An exposed β-strand and a neighbouring helix make different chemical demands on a binder. The strand offers backbone amides and carbonyls that need precisely placed partners, while the helix offers charged side chains that are costly to remove from water. The site considered here, on an acylphosphatase from bacterial candidate phyla, combines the two, and a ranked series of nanobody variants probes it. All structures and binding effects come from computation rather than experiment.

The target sequence is: MKTQLHSVVTGEVQGVMFRDFVQRKARSLGIVGTVKNQPNGSVEVIAVGEKERLEELLKMMHKGPLLTRIRNRVDGISIEWGESTQNFYDFKIIY

The starting nanobody is: QVQLQESGGGLVQPGGSLRLSCAASGFTFSDHIMSWVRQAPEKGLEWVSTIFPDGGTTYYKDSVKGRFTVSRDNAKNTLYLQMNSLKPEDAAQYYCARDVLYLTPGYSLNSILRGQGTQVTVSS

The two are predicted to dock like this:
């Protein structure tokens, strides 16, 4: 069954490379949804897929900037599980 | 109704050990990422450790690596934190939290779901 992850990522995360990183990893995991900069400086991730794949995405967002030497600093990741209220067909960056 | 209740705090000497427990009810514990966070006087919440539902994927704040061990018993709906080699800087109110992966001191995440906490005091 498909699950929705609604996550807000805080820190120095609004550089172009962070959203690209999230998109690339979500696509490789078969996850659909969106990643968007928010006015308050955070990044919103809405991801729909298998629960285990969504947990892998969370692990990558937690460690990925360090492992790939992306210059972003992640200070926090919130997690909200639920049912999808939107239809997604790809994982997109929302500008 | 979701409830988290921490226990196992107390007063120990530097170098001592404590084991914290967190009893969970009102939700499917085995479906959720669980974390320990702590708050010292005059400071914000600080992330300490996280454990994923599989029980084998764990993360630690650098200053507690090698000294603290997070674990869970999904059959008993219980989260644990084994704290060894305790230092004065570990003294804090310790909370278990659901669905929090990472926090910096002083950063506020709305509606962080946590218990009432258990006090850990380290003094000679």

Numbering is sequential along each chain, not by an antibody scheme. In the starting model, CDR3 residues Asp99, Leu101, Tyr102 and Thr104 form backbone hydrogen bonds with the target strand at Asp75, Ile77 and Ile79. CDR2 lies against the target helix from Glu55 to Lys63, and framework Trp47 meets target His62. CDR1 reaches target Lys51 and Ile79. This nanobody is the initial working design, and each variant is built on, and compared with, the best design so far.

The first edit, T57W, replaces a CDR2 threonine that rests against target Lys59 and hydrogen bonds to it. It is predicted to be strongly deleterious. No reliable bound arrangement emerges, probably because the indole is too large for the space beside the helix.

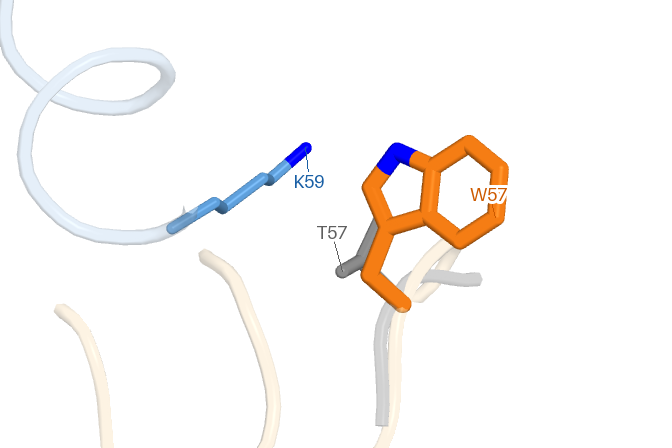
T57W is overlaid on the earlier pose near target Lys59, with the old side chain gray, the new one orange and the target blue. These views use one predicted model apiece and draw its polar contacts as dashes; the text follows the consensus of the predictions, so the two can differ.

Y59N/D99G changes two loops. CDR2 Tyr59 lies against target His62 and Lys63, while CDR3 Asp99 contacts target Ile79 and pairs with its backbone. The variant is predicted to bind better and becomes the working design. Asn59 only grazes the helix, and Gly99 keeps just the backbone bond, but binder Leu101, Tyr107 and Leu109 gain contacts with target Ile79, Asp75 and Gly76, respectively. Glycine may let CDR3 settle closer to the strand, although neither edit can be credited separately.

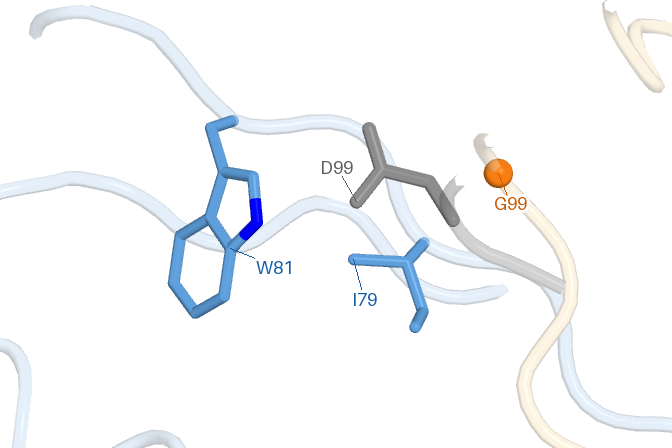
D99G is shown with target Ile79 and Trp81.

S111T adds a methyl group to a CDR3 serine that has no persistent contact with the target. Predicted affinity falls sharply, and the nanobody can no longer be placed with confidence. The contacts offer no explanation, though β-branching might disturb the loop's conformation.

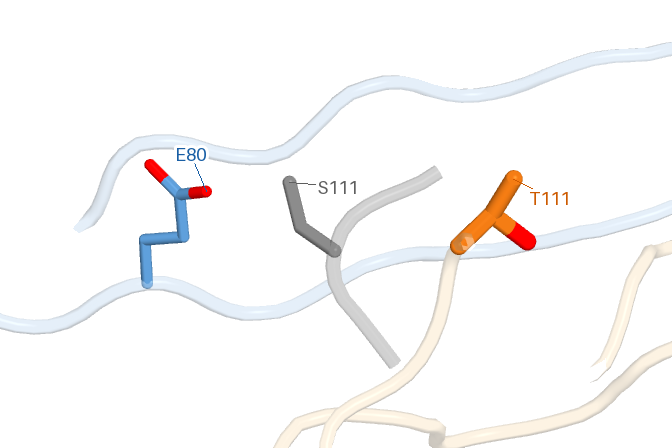
S111T is superimposed on the earlier pose beside target Glu80.

In CDR3, Y102H exchanges one ring for another. Tyr102 touches target His62, Val74 and Asp75 and pairs with the backbone of Ile77. The modelled interface deteriorates severely, leaving no well-defined complex. The smaller, more polar imidazole presumably cannot replace tyrosine in bridging helix and strand.

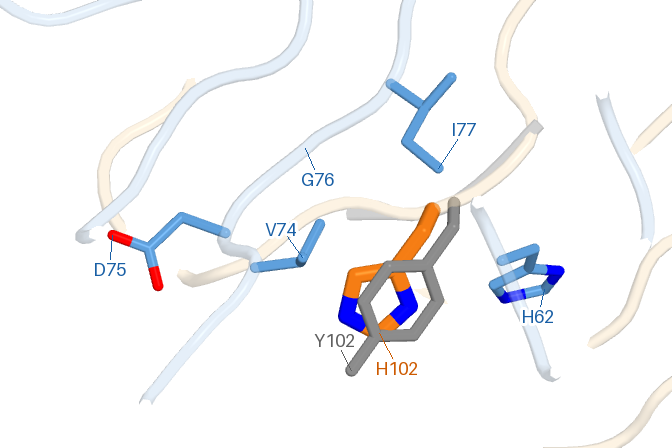
Y102H appears among target His62, Val74, Asp75, Gly76 and Ile77.

N59G removes a CDR2 side chain that only brushes target His62 and Lys63. This is predicted to diminish binding greatly. Gly59 remains peripheral, but contacts shift elsewhere. Binder Phe52 trades target Glu55 for Leu58, binder Asp54 gains a salt bridge to target Lys59, and the backbone of binder Thr58 bonds to target Lys63. Meanwhile, CDR3 Tyr102 and Leu109 lose target His62 and Gly76, respectively. A more flexible CDR2 may be repositioning at the expense of CDR3.

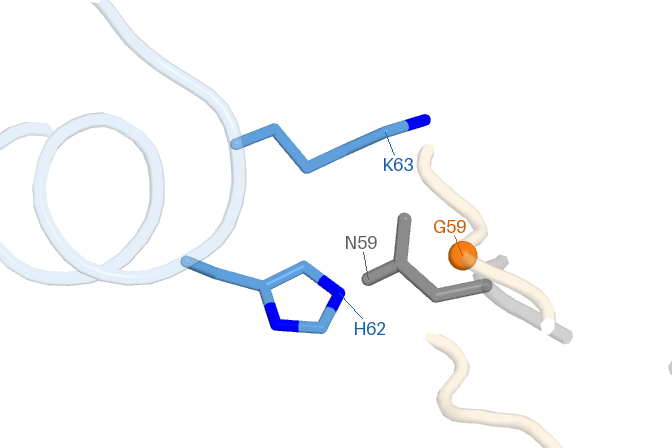
N59G is shown opposite target His62 and Lys63.

With P53S, a CDR2 proline resting on target Glu55 gives way to a small polar residue. Predicted affinity rises, and the edit is carried forward. Ser53 hydrogen bonds to Glu55, binder Ile33 gains contact with the same glutamate, and binder Thr57 regains its bond to target Lys59. Proline has no hydrogen bond donor, so serine likely suits the carboxylate better.

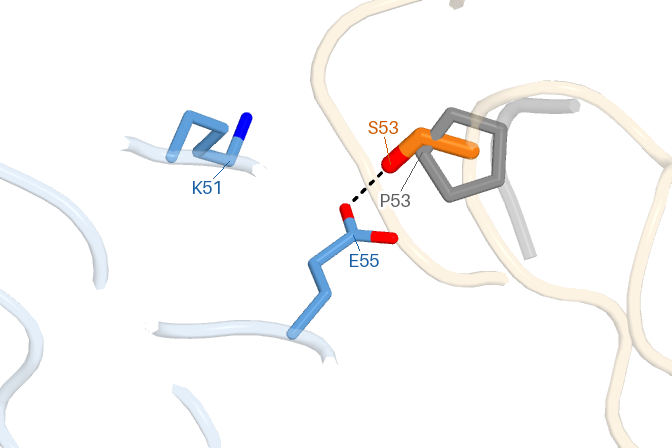
P53S is drawn with target Lys51 and Glu55.

Y107F deletes the hydroxyl of a CDR3 tyrosine that hydrogen bonds to target Arg73 and Asp75 and leans on the latter. The variant is predicted to bind much worse. Phe107 touches target Gly76 instead, and binder Leu109 loses target Gly76, Ile77 and Ser78. The hydroxyl appears to anchor this stretch of the loop against the strand.

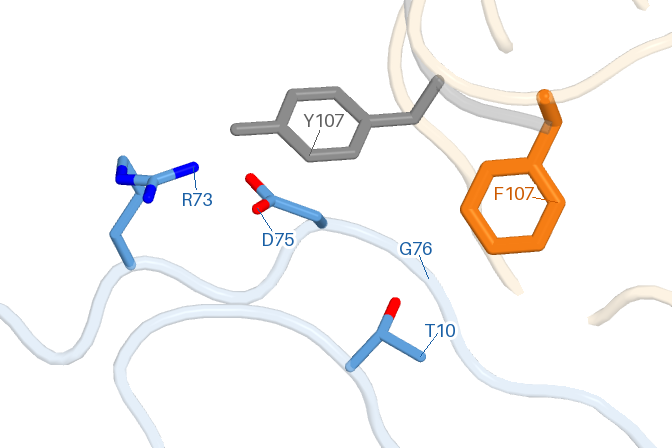
Y107F is shown with target Thr10, Arg73, Asp75 and Gly76.

L103I moves the branch point of a CDR3 side chain that has only marginal contact with target Asp75 and Gly76. The edit is predicted to be highly deleterious. Ile103 is equally marginal, but binder Tyr107 loses its bonds to target Arg73 and Asp75. Branching near the backbone may displace that anchor, outweighing any relief as binder Lys65 parts from the like-charged target Lys63.

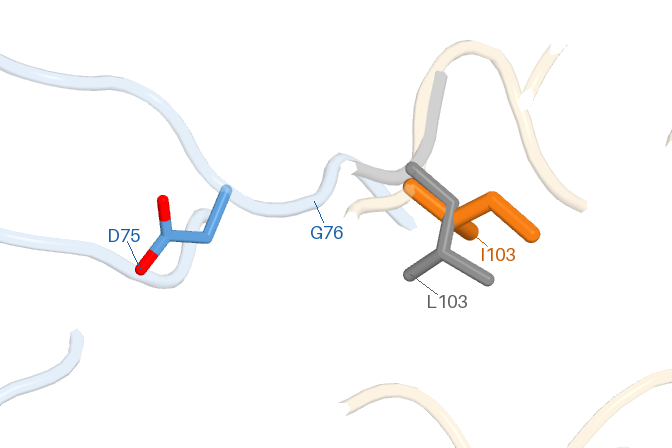
L103I appears beside target Asp75 and Gly76.

Y102T puts a short hydroxyl side chain in place of the ring that contacts target His62, Val74 and Asp75. Predicted affinity falls steeply. Thr102 keeps the backbone pairing with target Ile77, touches Gly76 and bonds to the Asp75 backbone, while binder Thr104 loses bonds to Asp75. Binder Asn59 gains bonds to target His62 and Lys63, and binder Lys65 moves away from the latter, but these changes seem a poor exchange for aromatic packing.

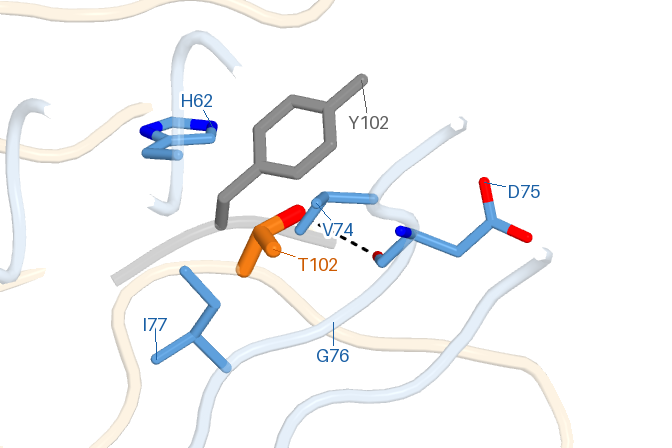
Y102T is drawn among target His62, Val74, Asp75, Gly76 and Ile77.

T57N substitutes an amide for the threonine that touches and hydrogen bonds to target Lys59. The change is predicted to be neutral, and the working design keeps threonine. Asn57 retains the packing without the bond, and binder Tyr107 loses its bond to target Arg73. Both bonds therefore look dispensable, and, given T57W, modest size probably matters more at this position.

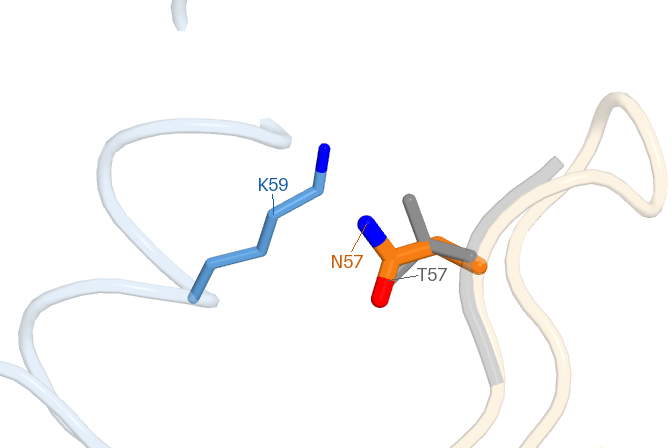
T57N is shown next to target Lys59.

In CDR1, D31N removes the charge from an aspartate whose backbone hydrogen bonds to target Lys51. Predicted affinity is essentially unchanged, and the edit is not retained. The backbone bond persists, binder Ser53 adds a backbone bond to target Glu55, and binder Tyr107 again releases target Arg73. The negative charge apparently contributes little, despite the nearby lysine.

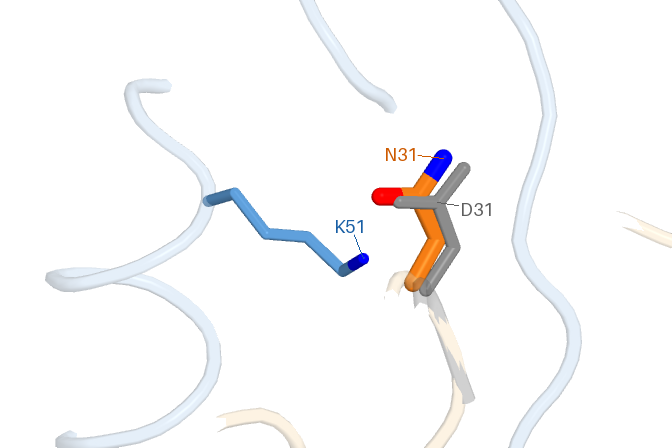
D31N appears with target Lys51.

S53L replaces the serine bonded to target Glu55 with a larger, nonpolar residue. The variant is predicted to bind far worse and has no dependable docking geometry. Leucine likely crowds the glutamate while denying it a polar partner.

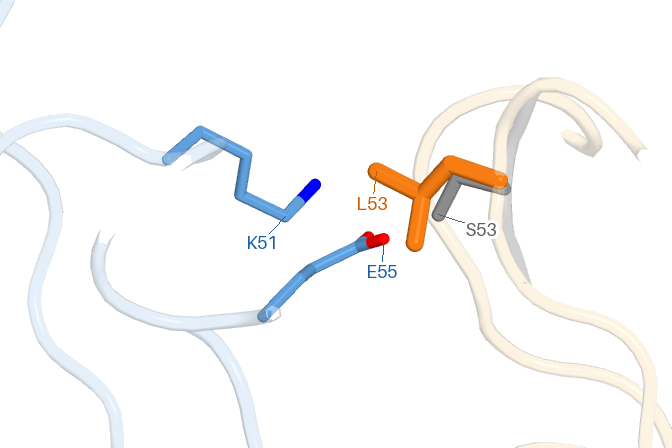
S53L is overlaid on the earlier pose with target Lys51 and Glu55.

G99F introduces a ring where the binder's glycine pairs with the backbone of target Ile79. The modelled interface deteriorates drastically, and no convincing complex forms. There is probably too little room for a phenyl group where the backbones meet.

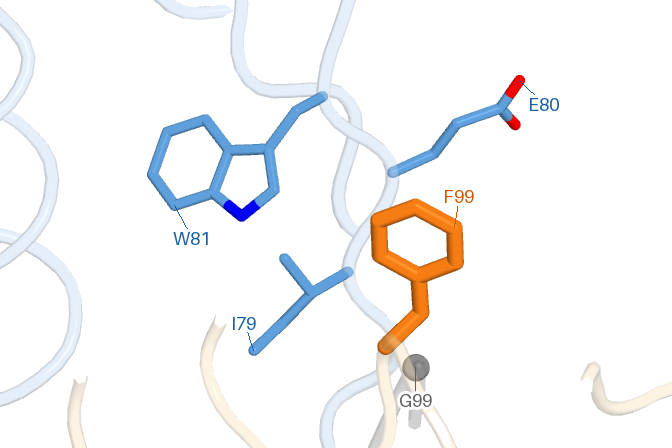
G99F is shown against target Ile79, Glu80 and Trp81.

H32I alters a CDR1 histidine that makes only glancing contact with target Trp81. It is predicted to diminish binding severely, leaving the nanobody's placement uncertain. So slight a contact does not account for this, and the histidine may instead support the shape of CDR1.

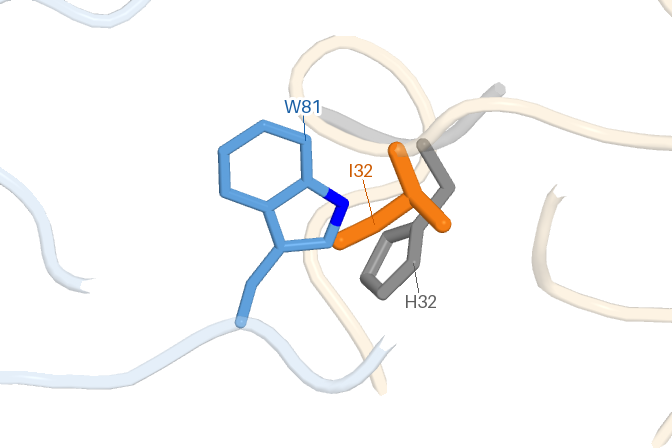
H32I is drawn beside target Trp81.

D31Y places an aromatic side chain on the CDR1 residue that engages target Lys51 only through its backbone. The edit is predicted to boost binding and joins the working design. Tyr31 preserves that bond and packs against target Lys51 and Trp81, while binder Ser53 adds a backbone bond to target Glu55. The neutral D31N also removes the charge and adds this Ser53 bond, so the benefit most plausibly comes from the ring meeting the lysine's aliphatic chain and the indole.

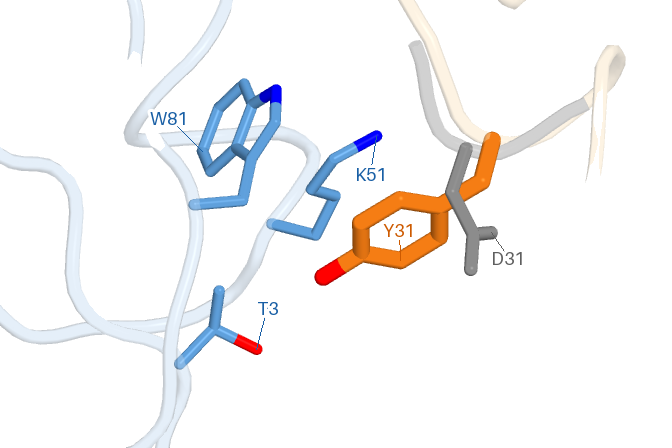
D31Y is shown with target Thr3, Lys51 and Trp81.

S111P constrains the backbone at a CDR3 serine that now touches target Glu80. The variant is predicted to bind about as well, and serine stays. Pro111 has no lasting target contact, and binder Tyr102 and Leu109 lose target Asp75 and Ser78, respectively. These contacts seem minor, and the contrast with S111T, made in an earlier design, suggests sensitivity to side-chain shape more than a need for serine.

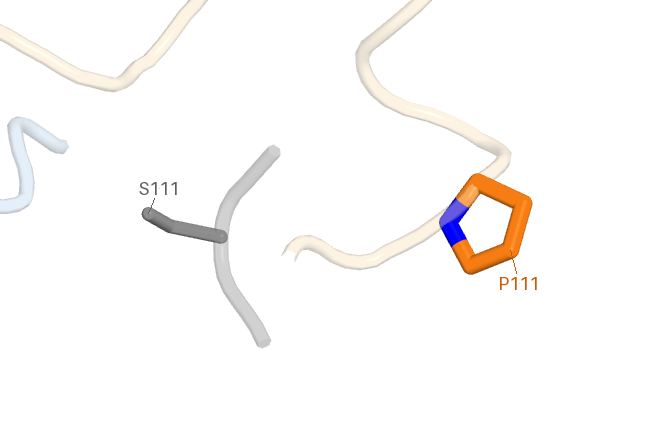
S111P is shown with the old binder laid onto the new pose and no target residue close enough to draw.

Y31H/S53T alters both the tyrosine lying on target Lys51 and Trp81 and the serine bonded to target Glu55 through backbone and side chain. Together the edits are predicted to be deleterious. His31 keeps only the backbone bond to Lys51. Thr53 touches Glu55 and retains the side-chain bond but loses the backbone one. Lost aromatic packing is a plausible cause, although the two effects cannot be separated.

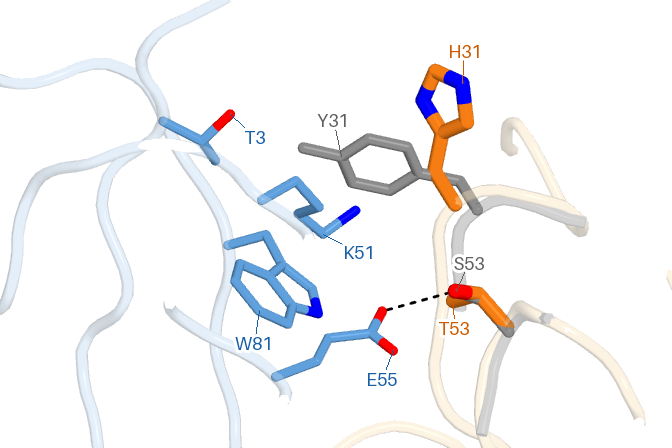
Y31H/S53T appears with target Thr3, Lys51, Glu55 and Trp81.

Y102N substitutes a small amide for the tyrosine that now contacts target His62, Val74, Asp75 and Ile77. Predicted affinity falls. Asn102 still reaches His62 and Asp75 but loses Val74 and Ile77, including the backbone pairing. Binder Thr104 also loses bonds to target Asp75, and binder Leu109 leaves target Ser78. As with histidine and threonine, a smaller residue seems unable to hold the loop in place.

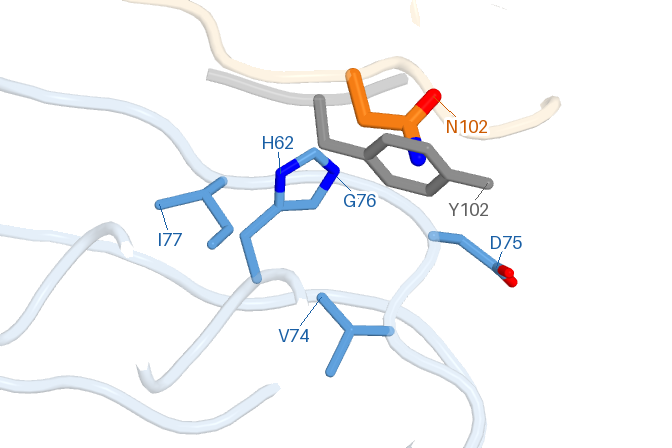
Y102N is shown among target His62, Val74, Asp75, Gly76 and Ile77.

N59E brings a negative charge to the CDR2 position that now rests against target Lys63. The modelled interface neither improves nor deteriorates appreciably, so asparagine remains. Glu59 makes the same contact without forming a salt bridge. Taken with N59G, this suggests that having a side chain here matters more than its charge.

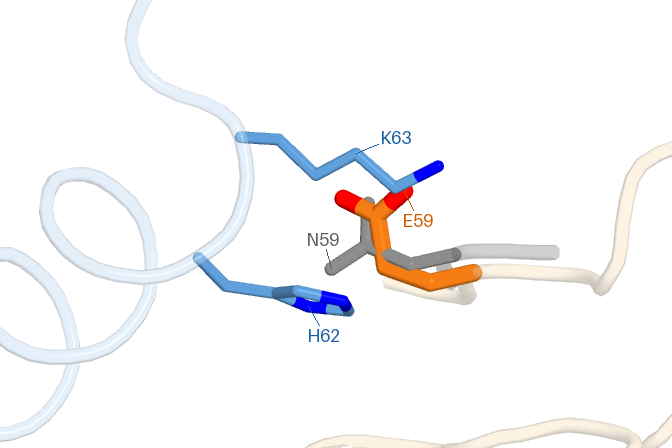
N59E is drawn opposite target His62 and Lys63.

The best design overall carries D31Y/P53S/Y59N/D99G. It is predicted to bind far better than the starting nanobody, and its interface is modelled with confidence.

Its sequence is: QVQLQESGGGLVQPGGSLRLSCAASGFTFSYHIMSWVRQAPEKGLEWVSTIFSDGGTTNYKDSVKGRFTVSRDNAKNTLYLQMNSLKPEDAAQYYCARGVLYLTPGYSLNSILRGQGTQVTVSS

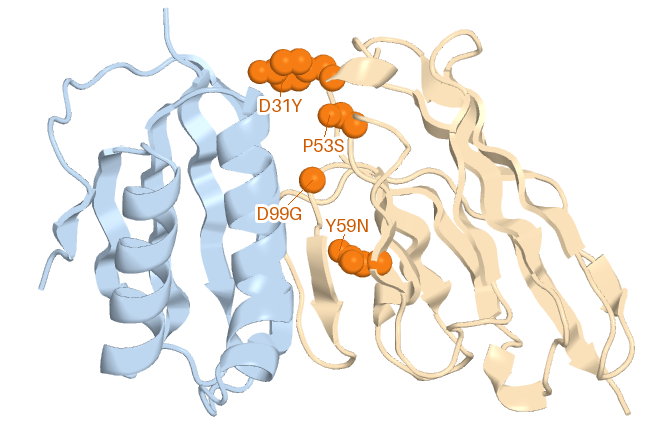
The final complex shows the target in pale blue and the binder in pale orange, with side chains that differ from the start as orange spheres.

For this target, the predictions favor a CDR3 that pairs its backbone with the strand at Asp75, Ile77 and Ile79. On the binder, that pairing goes with minimal bulk at position 99, a hydrophobic Leu101 reaching target Leu58, His62, Ile77 and Ile79, and a Thr104 that hydrogen bonds to target Asp75. Two binder tyrosines appear to serve different purposes, with Tyr102 supplying a ring between helix and strand and Tyr107 a hydroxyl for target Asp75.

Along the helix, where binder Trp47 and Phe52 provide aromatic packing, the predictions favor a tyrosine at binder position 31 against target Lys51 and Trp81, a small hydrogen bond donor at 53 for target Glu55, and a compact residue at 57 beside target Lys59. Asparagine and glutamate serve about equally at binder position 59. They disfavor bulk at binder positions 53, 57 and 99, glycine at 59, smaller residues at 102 and loss of the hydroxyl at 107. They also disfavor the β-branched replacements tried at 32, 103 and 111, where residues that scarcely meet the target may still shape the loops that do.